Mutating a nanobody against Arabidopsis phosphoserine phosphatase

A loop aspartate, met by both a tyrosine and an arginine from the binder, was the most distinctive residue of this site on the metal-independent phosphoserine phosphatase (IPSP) of Arabidopsis thaliana. Around it lay a strand available for backbone pairing and a helix carrying several acids followed by two lysines. The structures and outcomes here were all computed, so read them as plausible predictions that no experiment has checked.

Target sequence: MGHEWIDAEREFKWSEDVKVESEVTEIVLVRHGETTWNAAGRIQGQIESDLNEVGLKQAVAIAERLGKEERPVAVYSSDLKRAKDTALMIAKTCFCPEVIEVPDLKERHVGSLQGLYWKEGAEKEPEAYSAFFSSQNDLEIPGGGESFDQLADRSMDALEQIAKKHKGERVIVVTHGGVLRAIYLRITQASSAGKLLNASVNVVHLRDQKWIIDSWSDVSHLSSVGFLQRGFDGDAKP

Starting nanobody: EVQLVESGGGVVQPGGSLRLSCAASGFDFSYYAMYWYRQAAGIERELIASIWRGGTTIYVKSVKGRFTISRDNSENTMYLQMNSLRAEDTGLYYCAKDRWSVYTSTGKTVEKFDYWGQGTLVTVSS

Folding the sequences together gives this model.
């Protein structure tokens, strides 16, 4: 007899212990793995850059971690290759054969800063550099760049649309440092989201129409692979 | 059933103006971002303007300053005011609700979950 009365009692207590009204939607937000431009300290924005060797190993590490956790019902990504490639690794390991591409999850357009090295931004494009670090949320970055409000509105809209399709479920979303920062700041109303490290795992919950940060900037899966300590600077200047 | 119906297209001389409308039904319009795309002959559709729930807008460079996207949530309608029209603005204009795609682990696109209208033609010619 492989089962005891305990199994029947556990099933009954599951029903009593779980409140039907306490559905929690879990969204696991992942910043894509390290790229060649991340390693070079070069500003990407919406310019494509490939995962480098470290970034590929990071994607494997993320995928292995998430593959040991509760299986997600779907994997989402931005339409930028670095995010799609990270998401494909996760989807393969989590037995999600398809990835859902969401263009509104693409990184912030940072205008004339795109393509510059961070160390040369203030000198070569002082107005764009100042706009990127400005506390003025509706200030667009010169050169076709987005304001914080533009980025944050599209980021939160995408997050809410995904959550609407997955009430009470767990999904993975692969995106970018700027998007993660915007989500964090909109949920928490804080002044800083901290550093958003390549391949970090960031978990949010939606319960009773309220967003809650469950954990943020978790890189515990990267101990043997490593990560850039400076991270992509999602925050305004120190 | 989601329906998007574009209207307001026509023939106009360079430098002229047109106002396009997108009447939406079958969903809660006020909760969704909305998009305008255009398609010139033989070219893929290109996104030209976006508007989010709270009214925040983004434009591509080629139309910024000339086109204005707006929405009236009480009328379930989105608009595109097009000023200073140029010959290169000629094309079929579409409104859209969702822009999500599905692709396989090999990167091949499998399915799209987009909603599009039928389009309204804009011709800019002298």
């Amino acid at each position: 007899m492989g089962h005891e009365w305990i199994d029947a009692e556990r099933e009954f207590k599951w029903s009593e212990d779980v409140k039907v009204e306490s559905e929690v939607t879990e969204i696991v937000l992942v910043r894509h793995g390290e790229t060649t431009w991340n390693a070079a300290g070069r500003i990407q924005g919406q310019i494509e850059s490939d995962l480098n060797e470290v970034g590929l190993k990071q994607a494997v590490a993320i995928a292995e971690r998430l593959g040991k956790e509760e299986r997600p019902v779907a994997v989402y990504s931005s339409d930028l290759k670095r995010a799609k490639d990270t998401a494909l690794m996760i989807a393969k390991t989590c037995f999600c054969p398809e990835v859902i591409e969401v263009p509104d999850l693409k990184e912030r357009h940072v205008g004339s800063l795109q393509g510059l090295y961070w160390k040369e931004g203030a000198e070569k494009e002082p107005e764009a550099y100042s706009a990127f670090f400005s506390s003025q949320n509706d200030l667009e970055i010169p050169g076709g760049g987005e304001s914080f409000d533009q980025l944050a509105d599209r980021s939160m809209d995408a997050l809410e649309q995904i959550a609407k399709k997955h009430k009470g479920e767990r999904v993975i979303v692969v995106t970018h440092g700027g998007v993660l920062r915007a989500i964090y700041l909109r949920i928490t109303q804080a002044s800083s989201a901290g550093k958003l490290l390549n391949a970090s795992v960031n978990v949010v919950h939606l319960r009773d129409q309220k967003w809650i940060i469950d954990s943020w900037s978790d890189v515990s899966h990267l101990s043997s692979v490593g990560f850039l300590q400076r991270g992509f600077d999602g925050d305004a200047k120190p | 059933e989601v329906q998007l119906v574009e209207s307001g297209g026509g023939v106009v001389q360079p430098g002229g103006s047109l106002r396009l409308s997108c009447a939406a039904s079958g969903f809660d319009f006020s909760y969704y971002a909305m998009y305008w795309y255009r398609q010139a002959a033989g070219i893929e559709r290109e996104l030209i303007a976006s508007i989010w729930r709270g009214g925040t807008t983004i434009y591509v460079k080629s139309v910024k300053g000339r086109f204005t996207i707006s929405r009236d949530n009480s009328e379930n309608t989105m608009y595109l005011q097009m000023n200073s029209l140029r010959a290169e603005d000629t094309g079929l204009y579409y409104c859209a609700k969702d822009r999500w795609s599905v692709y396989t682990s090999t990167g091949k696109t499998v399915e799209k979950f987009d909603y599009w209208g039928q389009g309204t033609l804009v011709t800019v010619s002298s």

Numbering runs sequentially along each chain, with no antibody scheme. Each step was made on, and compared with, the working design, meaning the best variant up to that point.

1. Binder arginine 53 in CDR2, which formed a salt bridge with target Glu160, was changed to histidine. This likely made the nanobody a far looser binder than the starting design. No reliable binding pose emerged. Histidine is shorter and mostly uncharged, so it probably could not replace arginine against the acidic helix.

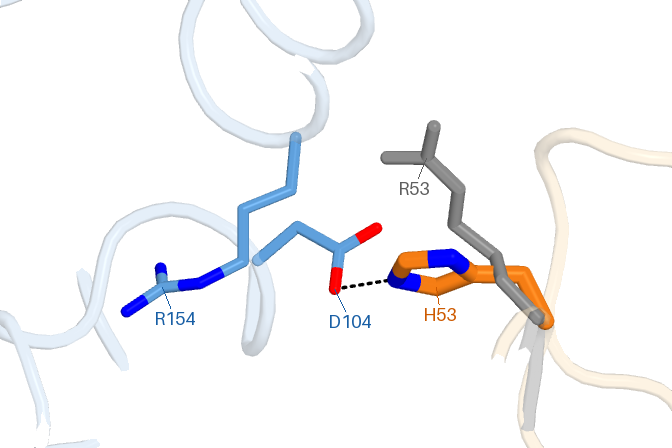
Arginine 53 to histidine with target Asp104 and Arg154, the old binder overlaid on the new pose, showing the old side chain in gray, the new in orange and target residues in blue. Dashes in these pictures mark polar contacts in a single prediction; some don't hold up in repeat predictions, and the text doesn't count them.

2. Binder tyrosine 35 in CDR1, a hydrogen bond partner of target Asp104, became histidine. As a result, predicted affinity fell sharply. The nanobody could not be placed with confidence, so it is only an inference that the shorter ring failed to reach the aspartate.

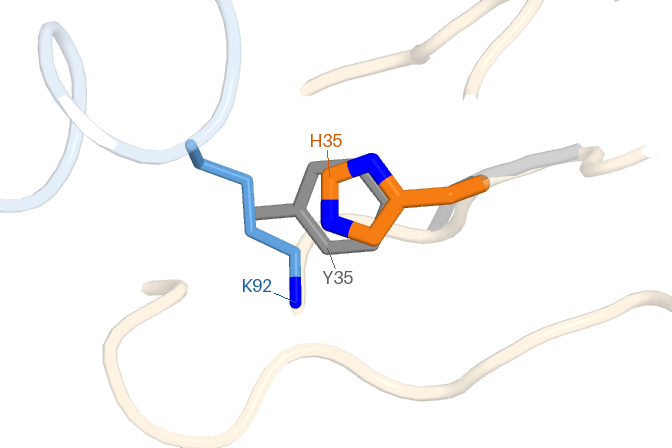
Tyrosine 35 to histidine with target Lys92, the old binder overlaid on the new pose.

3. Two binder mutations came together, tyrosine 31 to aspartate and tryptophan 52 to glutamate. The Tyr31 backbone had hydrogen-bonded to target Gln161, while Trp52 lay against target Arg154 and Asp157. Much weaker binding was computed for the pair, with no trustworthy geometry. Trading a broad ring for an acid beside Asp157 was a plausible cause, although neither mutation was tested alone.

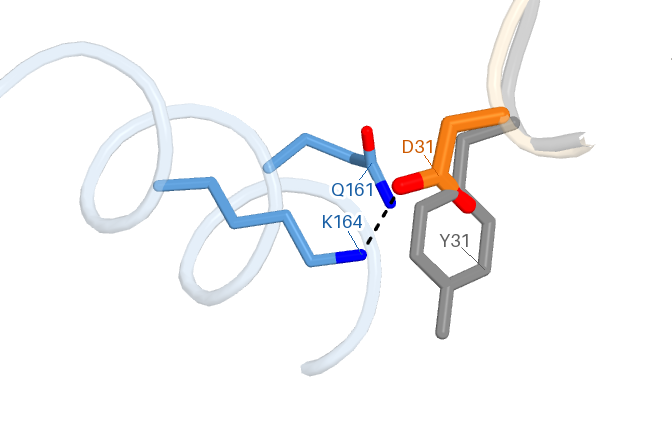
Tyrosine 31 to aspartate with target Gln161 and Lys164, the old binder overlaid on the new pose.

4. Binder tyrosine 31 to aspartate was next paired with serine 101 to lysine in CDR3. Both old residues made backbone hydrogen bonds, to target Gln161 and Glu101 respectively. The pair likely made a tighter binder, and this became the working design. Both bonds survived, while Asp31 added a salt bridge to target Lys164 and Lys101 rested against target Glu101. Binder Arg53 also gained a bridge to target Asp157. Better charge matching probably helped, though the credit could not be divided.

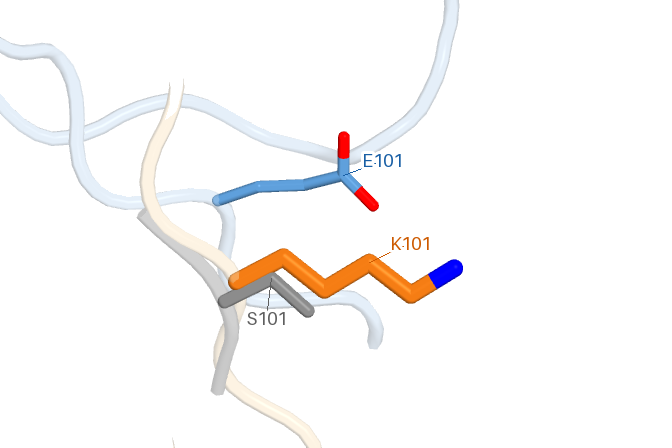
Serine 101 to lysine with target Glu101.

5. Binder aspartate 31 went to leucine and lysine 101 back to serine. Asp31 had engaged target Gln161 and Lys164, and Lys101 target Glu101. Modelled affinity dropped steeply as a result, and no dependable complex was found. Losing two complementary charges may have contributed, but the starting design had docked without either, so that explanation was incomplete.

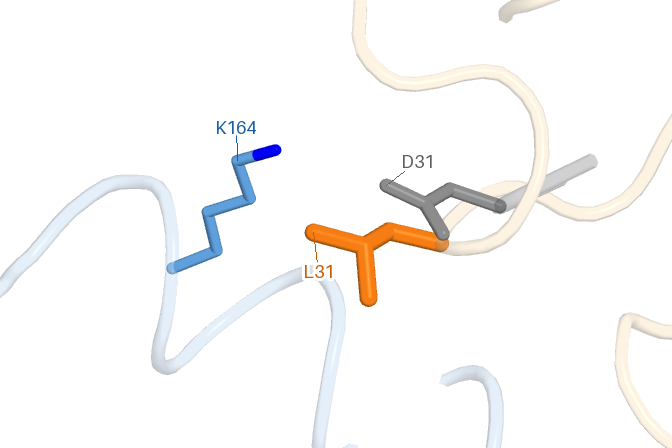
Aspartate 31 to leucine with target Lys164.

6. In the binder's CDR3, valine 102 became tyrosine and tyrosine 103 became tryptophan. Val102 had touched target Glu98, while Tyr103 leaned on target Lys84 and Glu101 and paired with the backbone of Val99. Computed binding was essentially unaltered, and neither mutation was kept. Tyr102 contacted target Ile100 instead, and Trp103 retained its predecessor's contacts while adding a hydrogen bond to Glu101. Elsewhere, CDR2 gained contacts and binder Asp31 lost its bond to target Gln161. This stretch may have tolerated larger side chains because its backbone pairing persisted.

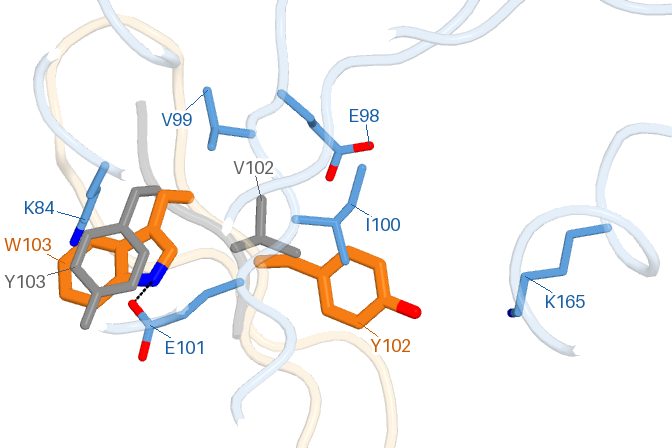
Valine 102 to tyrosine and tyrosine 103 to tryptophan with target Lys84, Glu98, Val99, Ile100 and Glu101.

7. Binder arginine 53, bridged to target Asp157 and Glu160, was changed to glutamine, and lysine 101, lying against target Glu101, to serine. The result was likely a far looser binder than the working design. Its placement was uncertain. Removing positive charges that faced acids offered a reasonable explanation, consistent with step 1.

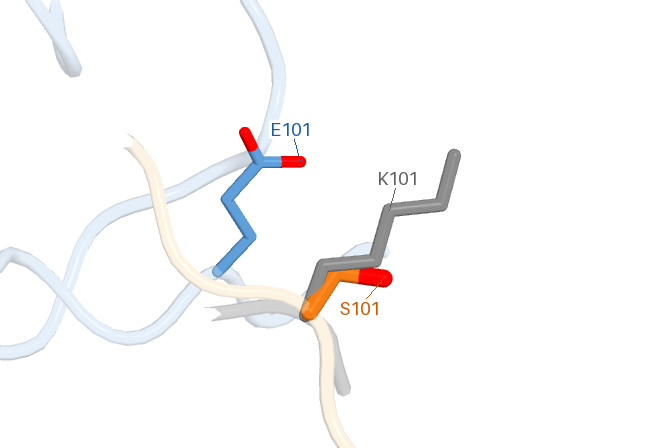
Lysine 101 to serine with target Glu101.

8. Binder aspartate 31 became tryptophan and aspartate 98 became methionine. Asp31 had bonded to target Gln161 and Lys164, whereas Asp98 had no consistent partner on the target. Expected affinity decreased greatly as a result, and the model settled on no convincing pose. Tryptophan could not form the Lys164 salt bridge, and methionine might have disturbed the shape of CDR3; either could have been responsible.

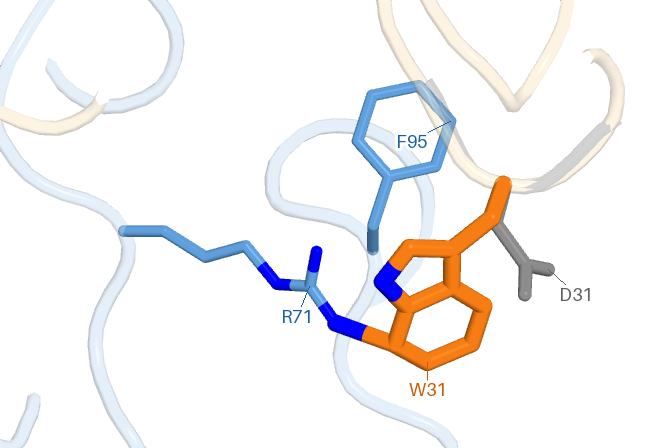
Aspartate 31 to tryptophan with target Arg71 and Phe95, the old binder overlaid on the new pose.

9. Binder threonine 56 to asparagine was combined with lysine 101 to serine. Thr56 had nestled against target Gln150 and Asp153, hydrogen-bonding to the latter, and Lys101 against target Glu101. Far weaker binding was computed, with no reliable contacts to inspect. Asparagine may have fitted the helix poorly, but steps 5 and 7 shared the serine mutation and fared similarly, so position 56 could not be singled out.

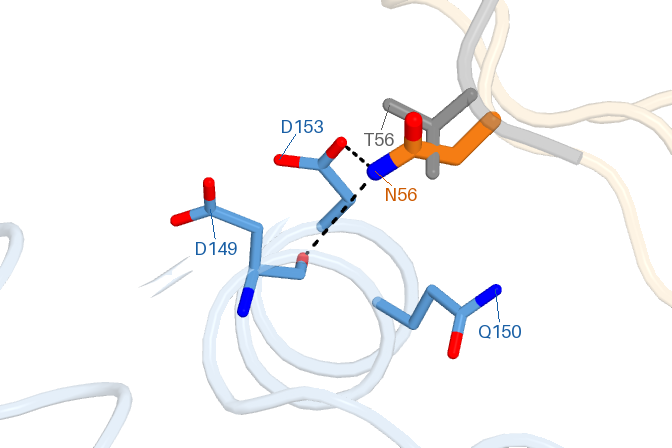
Threonine 56 to asparagine with target Asp149, Gln150 and Asp153.

10. Binder aspartate 98 went to glutamate and threonine 104 to aspartate. Asp98 had made no lasting target contact, and Thr104 only grazed target Leu88, Pro97 and Glu98. Together the mutations likely tightened binding, and both were carried forward. Binder Glu98 formed a salt bridge with target Lys165, while binder Asp104 merely brushed Leu88 and Pro97. CDR2 also picked up contacts. Glutamate's extra methylene plausibly supplied the reach to the lysine, though its effect was not isolated.

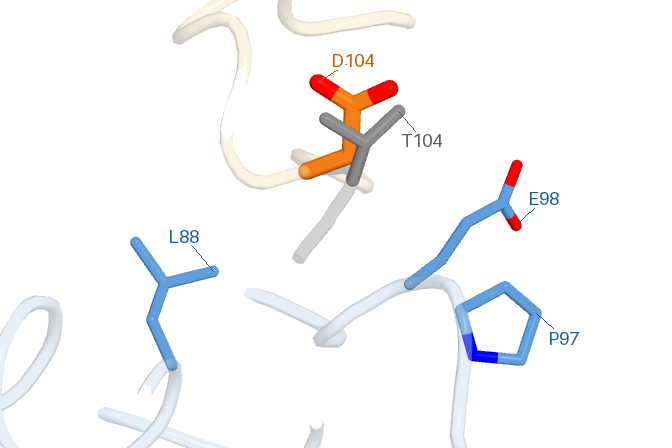
Threonine 104 to aspartate with target Leu88, Pro97 and Glu98.

11. Binder tryptophan 52 was changed to phenylalanine. The indole had covered target Asp104, Asp153, Arg154 and Asp157 and hydrogen-bonded to Asp104. As a result of this single mutation, predicted affinity rose substantially, giving a new working design. Phe52 kept the same neighbours without the hydrogen bond. Binder Thr56 gained a backbone hydrogen bond with target Asp153, and binder Ile58 lost touch with target Glu146. The smaller ring perhaps let CDR2 sit more comfortably on the helix.

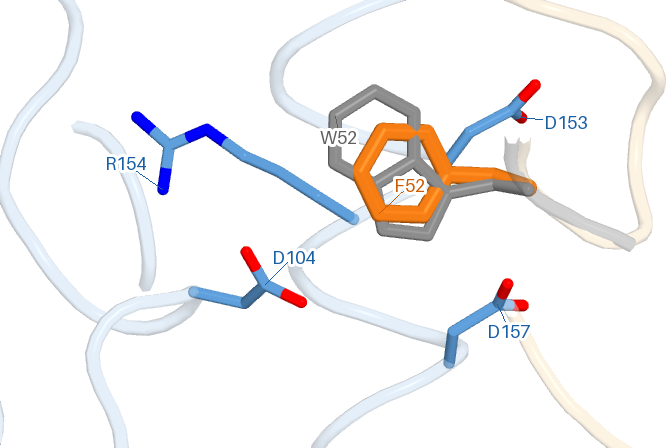
Tryptophan 52 to phenylalanine with target Asp104, Asp153, Arg154 and Asp157.

12. Binder arginine 99 became tyrosine. The arginine had rested on target Pro103 and bridged to Asp104, but also sat near the positive Lys106. The mutation likely left binding neither tighter nor looser, and it was not kept. Tyr99 only skimmed Pro103. Relief from charge repulsion may have offset the lost salt bridge and packing.

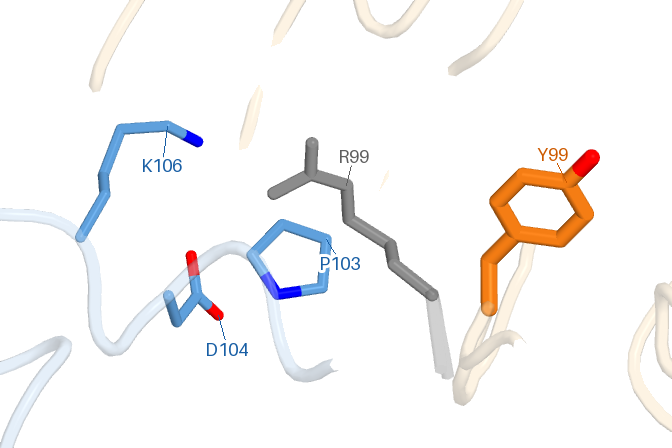
Arginine 99 to tyrosine with target Pro103, Asp104 and Lys106.

13. Binder threonine 56 went to glutamine and arginine 99 to phenylalanine. Thr56 had contacted target Asp149, Gln150 and Asp153, and Arg99 target Pro103 and Asp104. Weaker binding was computed, so the working design stood. Gln56 kept the packing and backbone bond but lost the side-chain hydrogen bond to Asp153, and Phe99 hardly reached Pro103. Since a similar ring was tolerated at position 99, suspicion fell on glutamine, without proof.

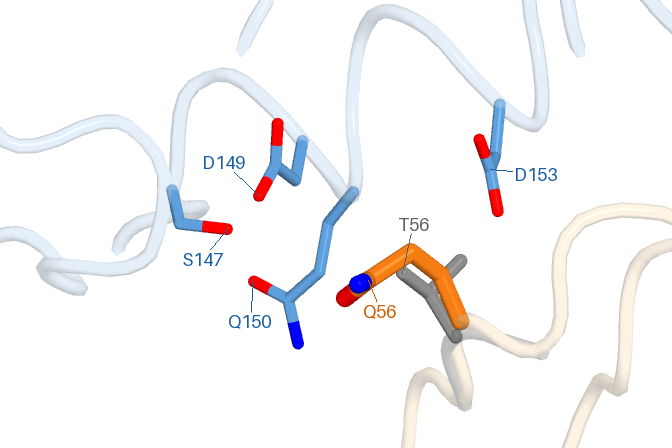
Threonine 56 to glutamine with target Ser147, Asp149, Gln150 and Asp153.

14. Binder glycine 54, in glancing contact with target Asp153, became lysine, and lysine 101, which lay along target Glu101, became glutamate. Predicted affinity decreased as a result, and both mutations were dropped. Lys54 met Asp153 but approached target Arg186, while the new glutamate kept its backbone bond but faced the target's own Glu101. Either like-charge pairing could have hurt, as could the helix contacts lost by binder Phe52 and Thr56.

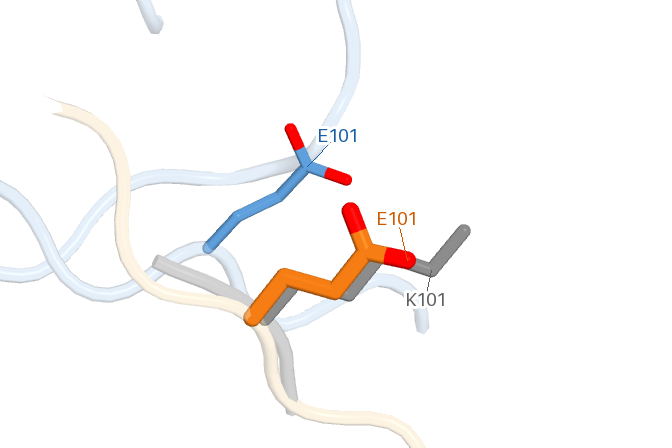
Lysine 101 to glutamate with target Glu101.

The best design overall came from step 11 and was predicted to bind far more tightly than the start. It differed by carrying Asp31, Phe52, Glu98, Lys101 and Asp104.

Final sequence: EVQLVESGGGVVQPGGSLRLSCAASGFDFSDYAMYWYRQAAGIERELIASIFRGGTTIYVKSVKGRFTISRDNSENTMYLQMNSLRAEDTGLYYCAKERWKVYDSTGKTVEKFDYWGQGTLVTVSS

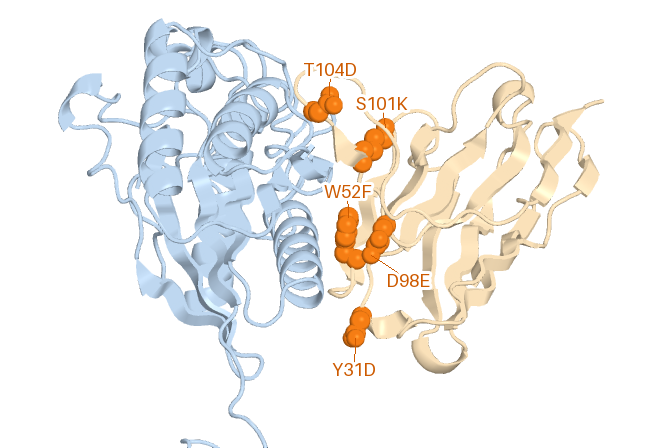
The whole final complex, with the target in pale blue, the binder in pale orange and side chains that differ from the start as orange spheres.

Against the target's helix, the predictions favored a compact aromatic at binder position 52, the one isolated gain, along with arginine at 53 facing the acids and probably a small hydrogen-bonding threonine at 56. Acids at binder positions 31 and 98 suited target Lys164 and Lys165, though that evidence came from paired mutations. Tyrosine at 35 was preferred over histidine for meeting target Asp104.

Along the target's strand, the favored designs kept backbone pairing through binder positions 101 and 103, with lysine at the first and a large aromatic at the second. Binder Trp100, never varied, spanned strand and helix residues, while positions 99 and 102 appeared more forgiving. The predictions argued against shortening or neutralizing Arg53, replacing the ring at 52 with an acid, or placing like charges beside target Glu101 and Arg186.